# Mutating a nanobody against a bacterial ribosomal subunit interface protein

The target is a bacterial ribosomal subunit interface protein: MNIIVSTDHNIEGSAELNTYIESSLSENFERFKGALTRIEVHISDKNGKKAGGSDKHCLLEARVANHQPIVVSHDAETVYKAIDTASDKLLRALDNMAGKMTNHTSPKDLYVEEPSELDEDDI

The starting nanobody, numbered sequentially along its chain, is: EVQLVESGGGLVQPGGSLRLSCVGSGRTFSSYSVGWYRQAPGQEPEFLARIYKPGGTEYADSVKGRFTISRDLAKSTVYLQMDYLKPEDTAVYYCNAGSAYYGEDAWGQGTQVTVSS

The predicted pose of the binder on its target:
């Protein structure tokens, strides 16, 4: 599994931060390594130079074998929180996809409460 | 559902130290970010520190350099080491565990810290 980290010029501590992100994603997504070919991470500051409110943006794009890419994002006050929450969103999305891909679809499973992937629109 | 219990509070003199513990049970504690907050009577809760699932830490400016958050995942415990305590640090201290994966935001019942002569 290949992890590609991209951060804006405004994000401090890029080398140390990149190492942290790579290690955390490798551990969090280890059980999907058979299906995941790549995770792209994009970190940005929506307000440029300063944090204020939820200024930090994390976008994760997962490349899954024989499947469309999965994209999640989250805005938070800090980079750590943005990555943590976006990672949870991706982990949940991958678990949901694995449940659909490993077994046949069941009509009773259609009582799904999640009608869409609109979490990124909240931010 | 994760459940949290704080301990380690008590009475301490100014300049003293305490170590708070937050013990988790239920789901694997490694699946949560865990933070510490405090609230004095008549005041809003104040964020102090948080440790994230991969181990990154974050501190409020008011306690940076005096407080240290750490964890022992084998014991399902997060610690707050508090040094150079001041009377202004007197409050009830709470731990919080959060997971967007589980949609959880769990709190303990709190432990009292009193810094007084």
């Amino acid at each position: 599994m290949n992890i590609i980290v991209s951060t804006d010029h405004n994000i401090e501590g890029s080398a140390e931060l990149n190492t942290y992100i790579e290690s955390s994603l490798s551990e969090n997504f280890e059980r999907f390594k058979g299906a995941l070919t790549r995770i792209e991470v994009h970190i940005s500051d929506k307000n440029g130079k300063k944090a204020g409110g939820s200024d930090k943006h994390c976008l994760l794009e997962a490349r899954v074998a024989n499947h469309q890419p999965i994209v999640v994002s989250h805005d938070a006050e800090t980079v750590y929180k943005a990555i943590d929450t976006a990672s949870d969103k991706l982990l949940r999305a991958l678990d949901n996809m694995a449940g659909k891909m490993t077994n046949h679809t069941s009509p009773k499973d259609l009582y799904v409460e999640e009608p869409s992937e609109l979490d990124e629109d909240d931010i | 559902e994760v459940q949290l219990v704080e301990s380690g509070g008590g009475l301490v003199q100014p300049g003293g130290s305490l170590r708070l513990s937050c013990v988790g049970s239920g789901r694997t504690f490694s699946s949560y970010s865990v933070g510490w907050y405090r609230q004095a009577p008549g005041q809003e809760p104040e964020f102090l520190a948080r440790i994230y699932k991969p181990g990154g830490t974050e501190y409020a400016d008011s306690v940076k350099g005096r407080f240290t958050i750490s964890r022992d995942l084998a014991k399902s415990t997060v610690y707050l080491q508090m040094d150079y305590l001041k009377p202004e640090d007197t409050a009830v201290y709470y731990c919080n565990a959060g997971s967007a994966y589980y949609g959880e935001d769990a709190w303990g019942q709190g432990t009292q810290v009193t810094v007084s002569s």

All structures and outcomes here come from comparing computed interfaces, not from measurement.

## 1. Y52F and A100V

Problem: The binder's Y52, in CDR2, packs against target Y80, K81 and D84. Its A100, in CDR3, rests on target D88 and hydrogen-bonds to it through the backbone. What happens with Y52F and A100V?

Solution: The modelled interaction gets much weaker, so the starting design remains the incumbent, the best design so far. The variant has no reliable predicted pose. Losing the tyrosine hydroxyl or crowding D88 with a branched valine could each be responsible.

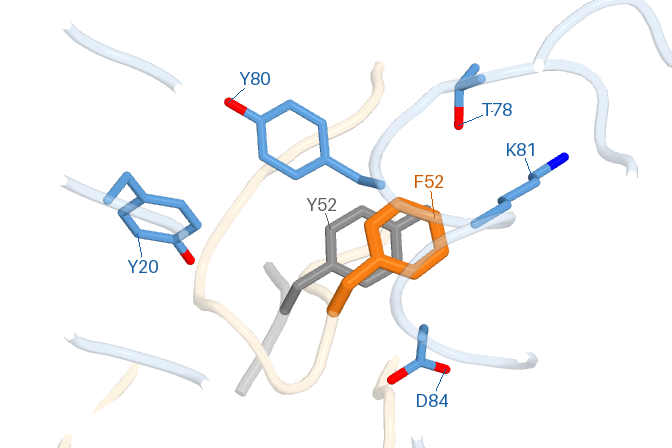
Y52F beside target Y80, K81 and D84, with the old side chain gray, the new one orange and target residues blue. Throughout, dashed lines are the polar contacts of just the one model drawn; a bond that most other predictions lack is treated as absent in the text.

## 2. Y52G

Problem: Y52G removes the binder side chain that lies against target Y80, K81 and D84. How does the design fare?

Solution: The modelled interaction weakens, and the incumbent stays. The binder's placement becomes uncertain. Since this mutation comes alone, it shows that the tyrosine contributes, probably by covering this patch of target helix with its broad ring.

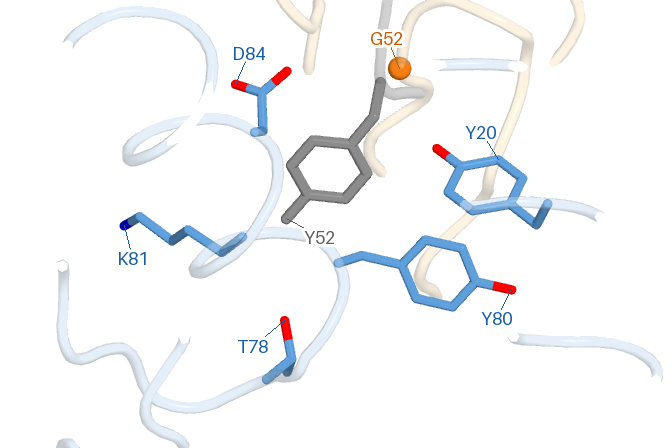
Y52G laid onto the incumbent's pose, near target Y80, K81 and D84.

## 3. Y52M and E58K

Problem: Y52M puts a flexible chain where the ring meets target Y80, K81 and D84. E58K reverses the charge of a CDR2 residue resting on target T78. What follows?

Solution: A much weaker modelled interaction leaves the incumbent in place. No dependable pose emerges. Methionine may be a poor substitute for a flat ring, and lysine adds positive charge in the neighborhood of target K81, but their effects cannot be separated.

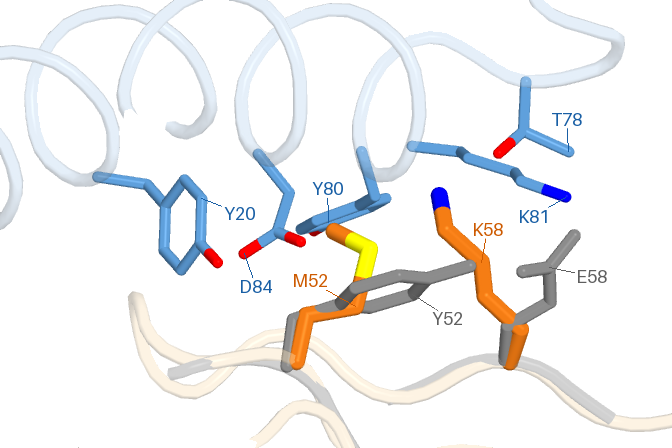
Y52M and E58K overlaid on the incumbent's pose, with target T78, Y80, K81 and D84.

## 4. S33E and A100F

Problem: The binder's S33, in CDR1, grazes target D84, while A100 sits against target D88. What do the larger side chains of S33E and A100F do?

Solution: They make the modelled interaction far weaker and are dropped. The prediction settles on no clear arrangement. Glutamate may be repelled by D84, or phenylalanine may not fit where the binder's backbone approaches D88.

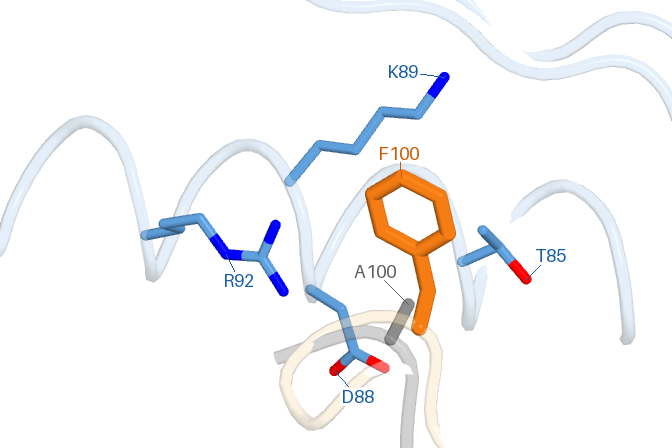
A100F among target T85, D88, K89 and R92.

## 5. Y52D and T57Y

Problem: Y52D puts an acid at the position touching target Y80, K81 and D84. T57Y adds a ring at a CDR2 position that only brushes target Y80. How does this exchange play out?

Solution: The modelled interaction is much weaker, with no trustworthy pose, and the incumbent holds. Aspartate could pair with K81, but it also faces D84 and gives up the ring's packing. The new tyrosine's own effect is unknown.

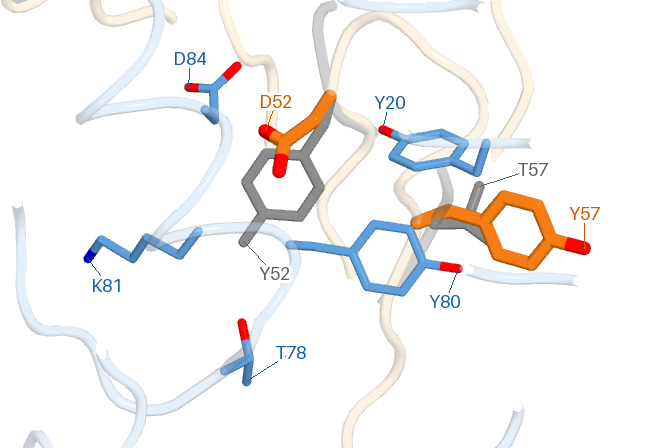
Y52D and T57Y placed on the incumbent's pose, near target T78, Y80, K81 and D84.

## 6. K53H and E58K

Problem: The binder's K53, in CDR2, forms salt bridges with target D84 and D88, and E58 lies against target T78. What is the effect of K53H with E58K?

Solution: This variant is discarded, as its modelled interaction weakens sharply. Its position on the target is unresolved. Histidine is shorter than lysine and mostly neutral, so it probably cannot sustain the salt bridges, though E58K may share the blame.

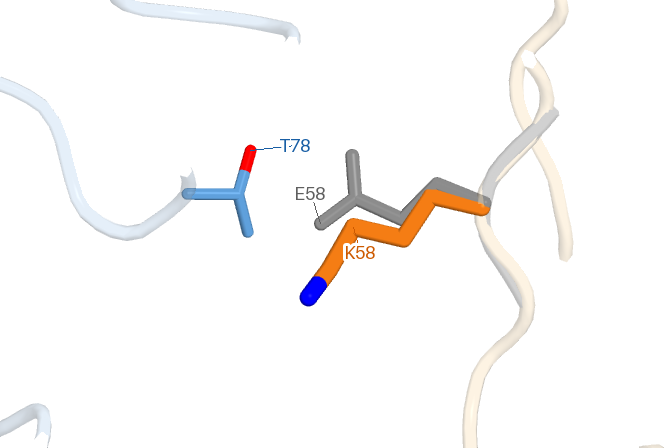
E58K superimposed on the incumbent's pose, next to target T78.

## 7. G55L and S99A

Problem: G55, in the binder's CDR2, has no consistent contact with the target, and S99, in CDR3, only skims target D88. What comes of G55L and S99A?

Solution: The modelled interaction becomes far weaker, and the incumbent is kept. No credible pose is found, and the sparse original contacts do not explain why. Glycine permits backbone angles that leucine disfavors, so a changed loop shape is one possibility.

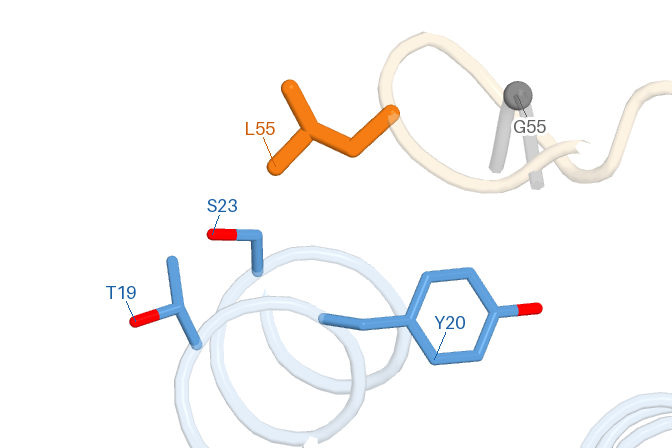
G55L with target T19, Y20 and S23.

## 8. G56N and S99G

Problem: The binder's G56, in CDR2, lightly touches target Y20 and Y80, as S99 does target D88. How do G56N and S99G affect the complex?

Solution: They weaken the modelled interaction greatly, and neither is retained. The variant cannot be placed reliably. Asparagine's polar amide may suit the target's rings poorly, or glycine may loosen CDR3.

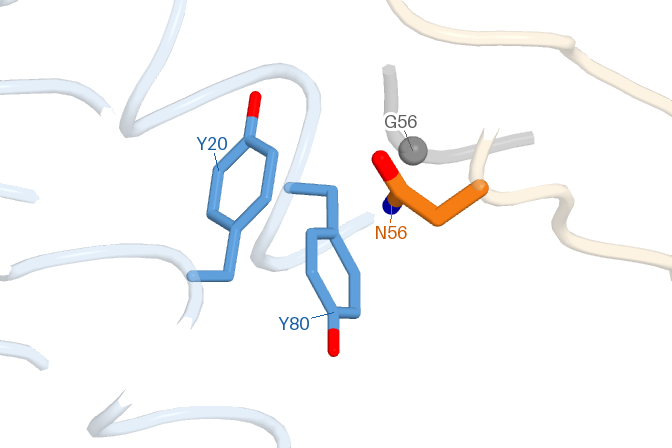
G56N near target Y20 and Y80.

## 9. S33G and G55L

Problem: S33G removes the binder's small side chain at the edge of target D84. G55L adds bulk at a position without a regular target partner. What is the result?

Solution: The incumbent stands, since the modelled interaction is much weaker and the pose is in doubt. Both variants containing G55L fare badly, which casts suspicion on it, but each has another mutation that could be the cause.

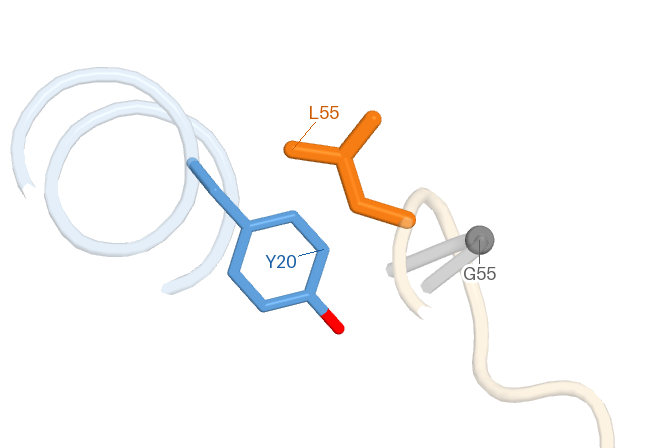
G55L mapped onto the incumbent's pose, with target Y20.

## 10. Y52R and S99D

Problem: Y52R brings a positive charge to the position against target Y80, K81 and D84. S99D brings a negative one to the fringe of target D88. Where does that leave the design?

Solution: It has a far weaker modelled interaction and no convincing pose, so the incumbent continues. Arginine might pair with D84, yet it would sit near K81 and lacks tyrosine's aromatic ring. The aspartate's part is unclear.

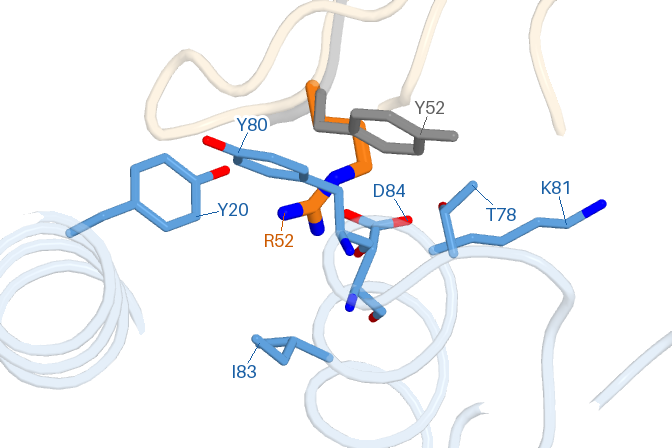
Y52R laid onto the incumbent's pose, among target Y20, Y80, K81 and D84.

## 11. Y52R and Y101F

Problem: The binder's Y101, in CDR3, packs against target D88, L91, R92 and D95. Its backbone hydrogen-bonds to R92, and it also hydrogen-bonds to D95. What happens when Y101F accompanies Y52R, at the contact with target Y80, K81 and D84?

Solution: The modelled interaction weakens greatly, and the pair is set aside. The binding arrangement is again uncertain. Both mutations alter well-connected tyrosines, so the variant may disturb the hold of CDR2 and CDR3 at once.

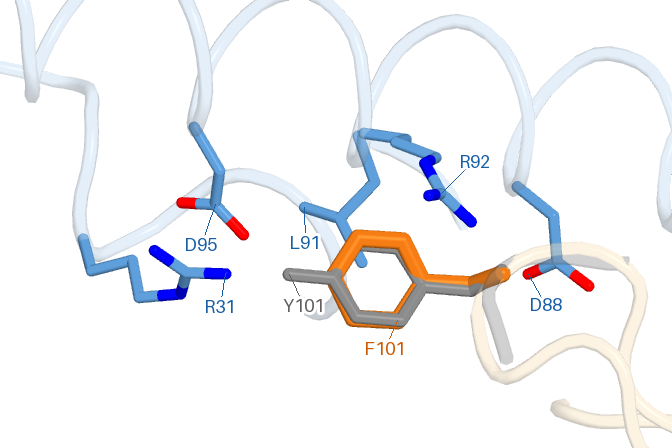
Y101F overlaid on the incumbent's pose, with target D88, L91, R92 and D95.

## 12. G56T

Problem: G56T gives a small, branched side chain to the binder position that grazes target Y20 and Y80. What does it do alone?

Solution: The modelled interaction gets stronger, and this variant becomes the incumbent. T56 packs against both rings. The pose shifts, bringing the binder's R50 close to the similarly charged target K81.

Threonine's methyl group probably offers the rings a compact nonpolar surface that glycine lacks. Asparagine has no such group, although its earlier pairing with S99G prevents a clean comparison.

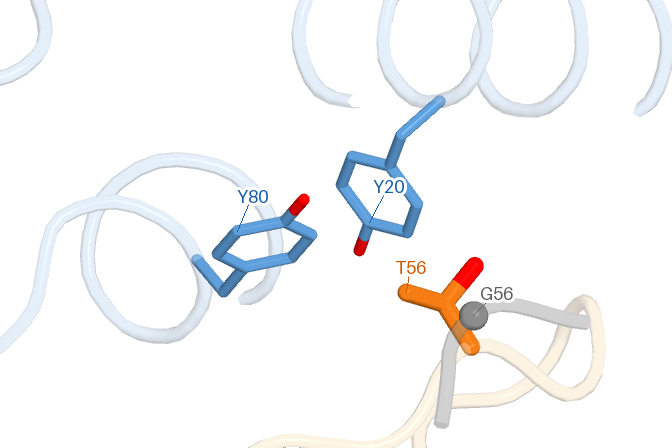
G56T beside target Y20 and Y80.

## 13. P54Q and G103D

Problem: The binder's P54, in CDR2, packs against target Y20 and S24, while G103, in CDR3, just reaches target R92. With T56 in place, what do P54Q and G103D change?

Solution: A stronger modelled interaction makes this the new incumbent. The pose moves again. Q54 stays against S24, no longer packs on Y20, and hydrogen-bonds to target N28, while D103 makes only glancing contact with R92.

Glutamine's longer polar reach may help, as may an acid in the vicinity of an arginine. Neither mutation can be credited alone.

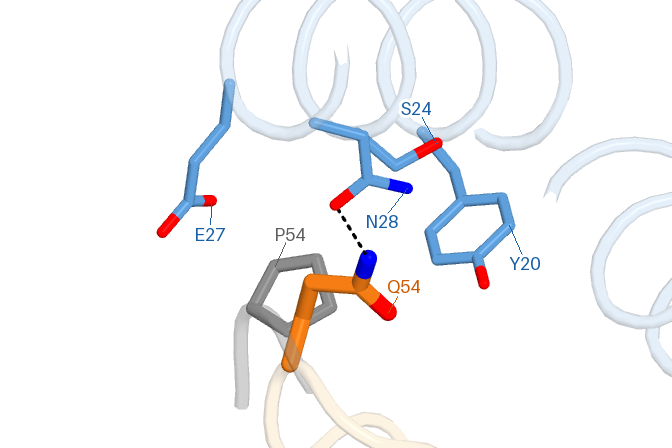
P54Q with target Y20, S24, E27 and N28.

## 14. Y101F

Problem: In the incumbent, Y101 packs against target D88, L91, R92 and D95 and hydrogen-bonds to D95. What if Y101F removes just its hydroxyl?

Solution: The modelled interaction gets weaker, so tyrosine stays. F101 still packs against L91, R92 and D95, but loses the D88 contact and the hydrogen bond to D95. Its backbone bonds to R92, and the binder's framework residue F47 gains contact with target T78.

Those gains fall short, which suggests that the hydroxyl's bond to D95 is valuable.

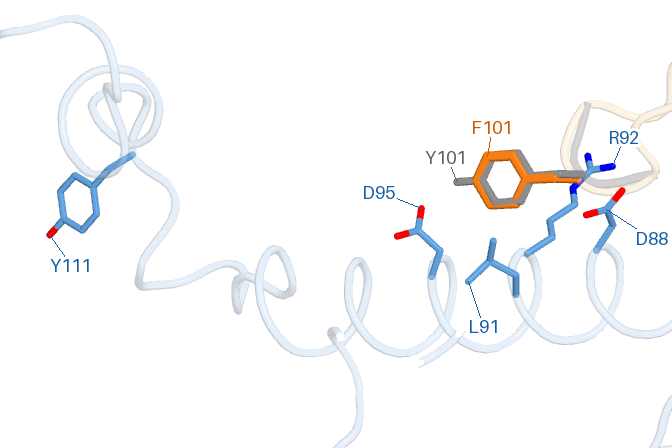
Y101F among target D88, L91, R92 and D95.

## 15. G98D and S99N

Problem: The binder's G98 and S99, both in CDR3, make only light contact with target D88. How does the incumbent respond to G98D and S99N?

Solution: The modelled interaction strengthens, and both mutations are carried forward. D98 hydrogen-bonds to target T85, despite lying near the negative D84 and D88, while N99 still only brushes D88.

Elsewhere, binder D103 forms a salt bridge with target R92, F47 packs against target E77 and T78, and Y101 stops packing on D88. The new contacts probably outweigh the repulsion, perhaps through a better-seated CDR3, but the two mutations' shares are unknown.

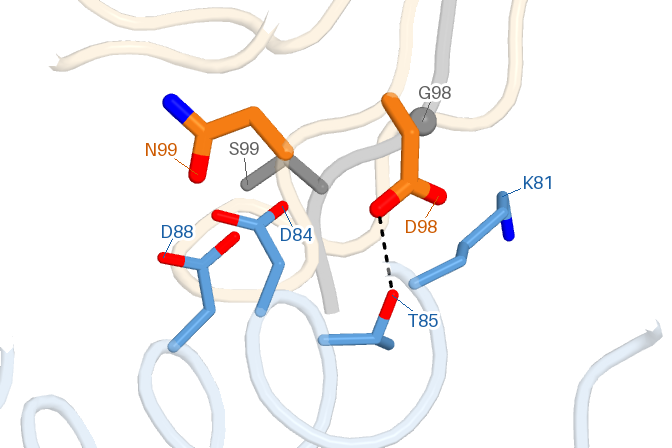
G98D and S99N near target K81, D84, T85 and D88.

## 16. R50Y

Problem: The binder's R50, at the start of CDR2, packs against target K81, placing positive charges close together. What does the neutral ring of R50Y do?

Solution: It weakens the modelled interaction, and arginine is retained. Y50 still packs against K81 and the like-charge pairing is gone, so the contacts do not explain the loss. Arginine may support the binder's own loops or complement the broadly acidic target.

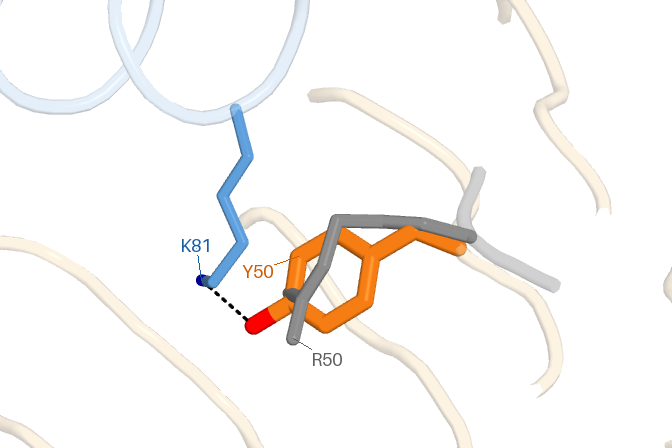
R50Y next to target K81.

## 17. R50L and K53F

Problem: R50L replaces the binder's arginine against target K81, and K53F replaces the lysine bridging target D84 and D88. How does this more hydrophobic CDR2 fare?

Solution: Its modelled interaction is much weaker, with no reliable pose, and the incumbent is unchanged. Phenylalanine cannot form salt bridges, making it a likely cause. However, replacing R50 alone was also costly, so both mutations may contribute.

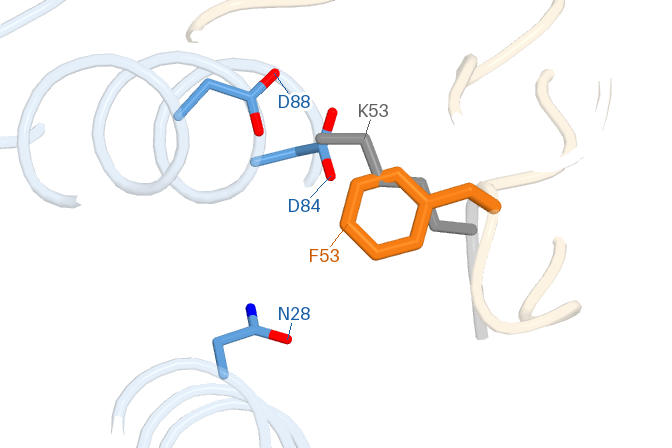
K53F superimposed on the incumbent's pose, with target N28, D84 and D88.

## What this target wants from a binder

The best design is variant 15, carrying P54Q, G56T, G98D, S99N and G103D. Its modelled interaction is much stronger than the starting design's, and its interface is predicted with confidence.

Its sequence is: EVQLVESGGGLVQPGGSLRLSCVGSGRTFSSYSVGWYRQAPGQEPEFLARIYKQGTTEYADSVKGRFTISRDLAKSTVYLQMDYLKPEDTAVYYCNADNAYYDEDAWGQGTQVTVSS

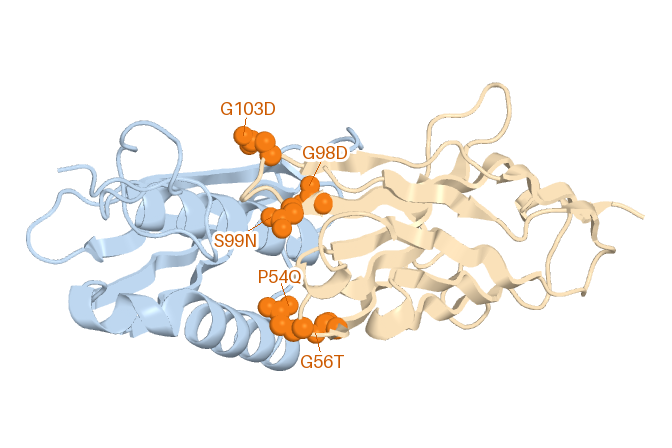
The final complex, with the target pale blue, the binder pale orange and side chains that differ from the start as orange spheres.

The predictions favor a binder that follows the target helix from Y80 to D95. In CDR2, that means tyrosine at 52 against target Y80, K81 and D84, lysine at 53 to bridge D84 and D88, and a compact threonine at 56 against Y20 and Y80. Arginine at 50 is preferred to tyrosine despite the nearby K81.

In CDR3, they favor tyrosine at 101, with its ring against target L91, R92 and D95 and its hydroxyl available to D95. The small A100 lets the backbone bond to target D88, while aspartates at 98 and 103 engage T85 and R92. The evidence for those aspartates, and for Q54 and N99, comes only from paired mutations, and the latter two are not among the final design's main contacts.

Around this core, binder S33 hydrogen-bonds to target D84 and E58 to T78, while framework residues Y37 and F47 meet the target loop at E77 and T78.

The predictions argue against removing the ring at 52, the hydroxyl at 101 or the arginine at 50. More tentatively, they disfavor losing the charge at 53, reversing it at 58, putting leucine at 55 or adding bulk at 100. The modelled gains come from keeping the central contacts and adding modest polar or branched side chains around them.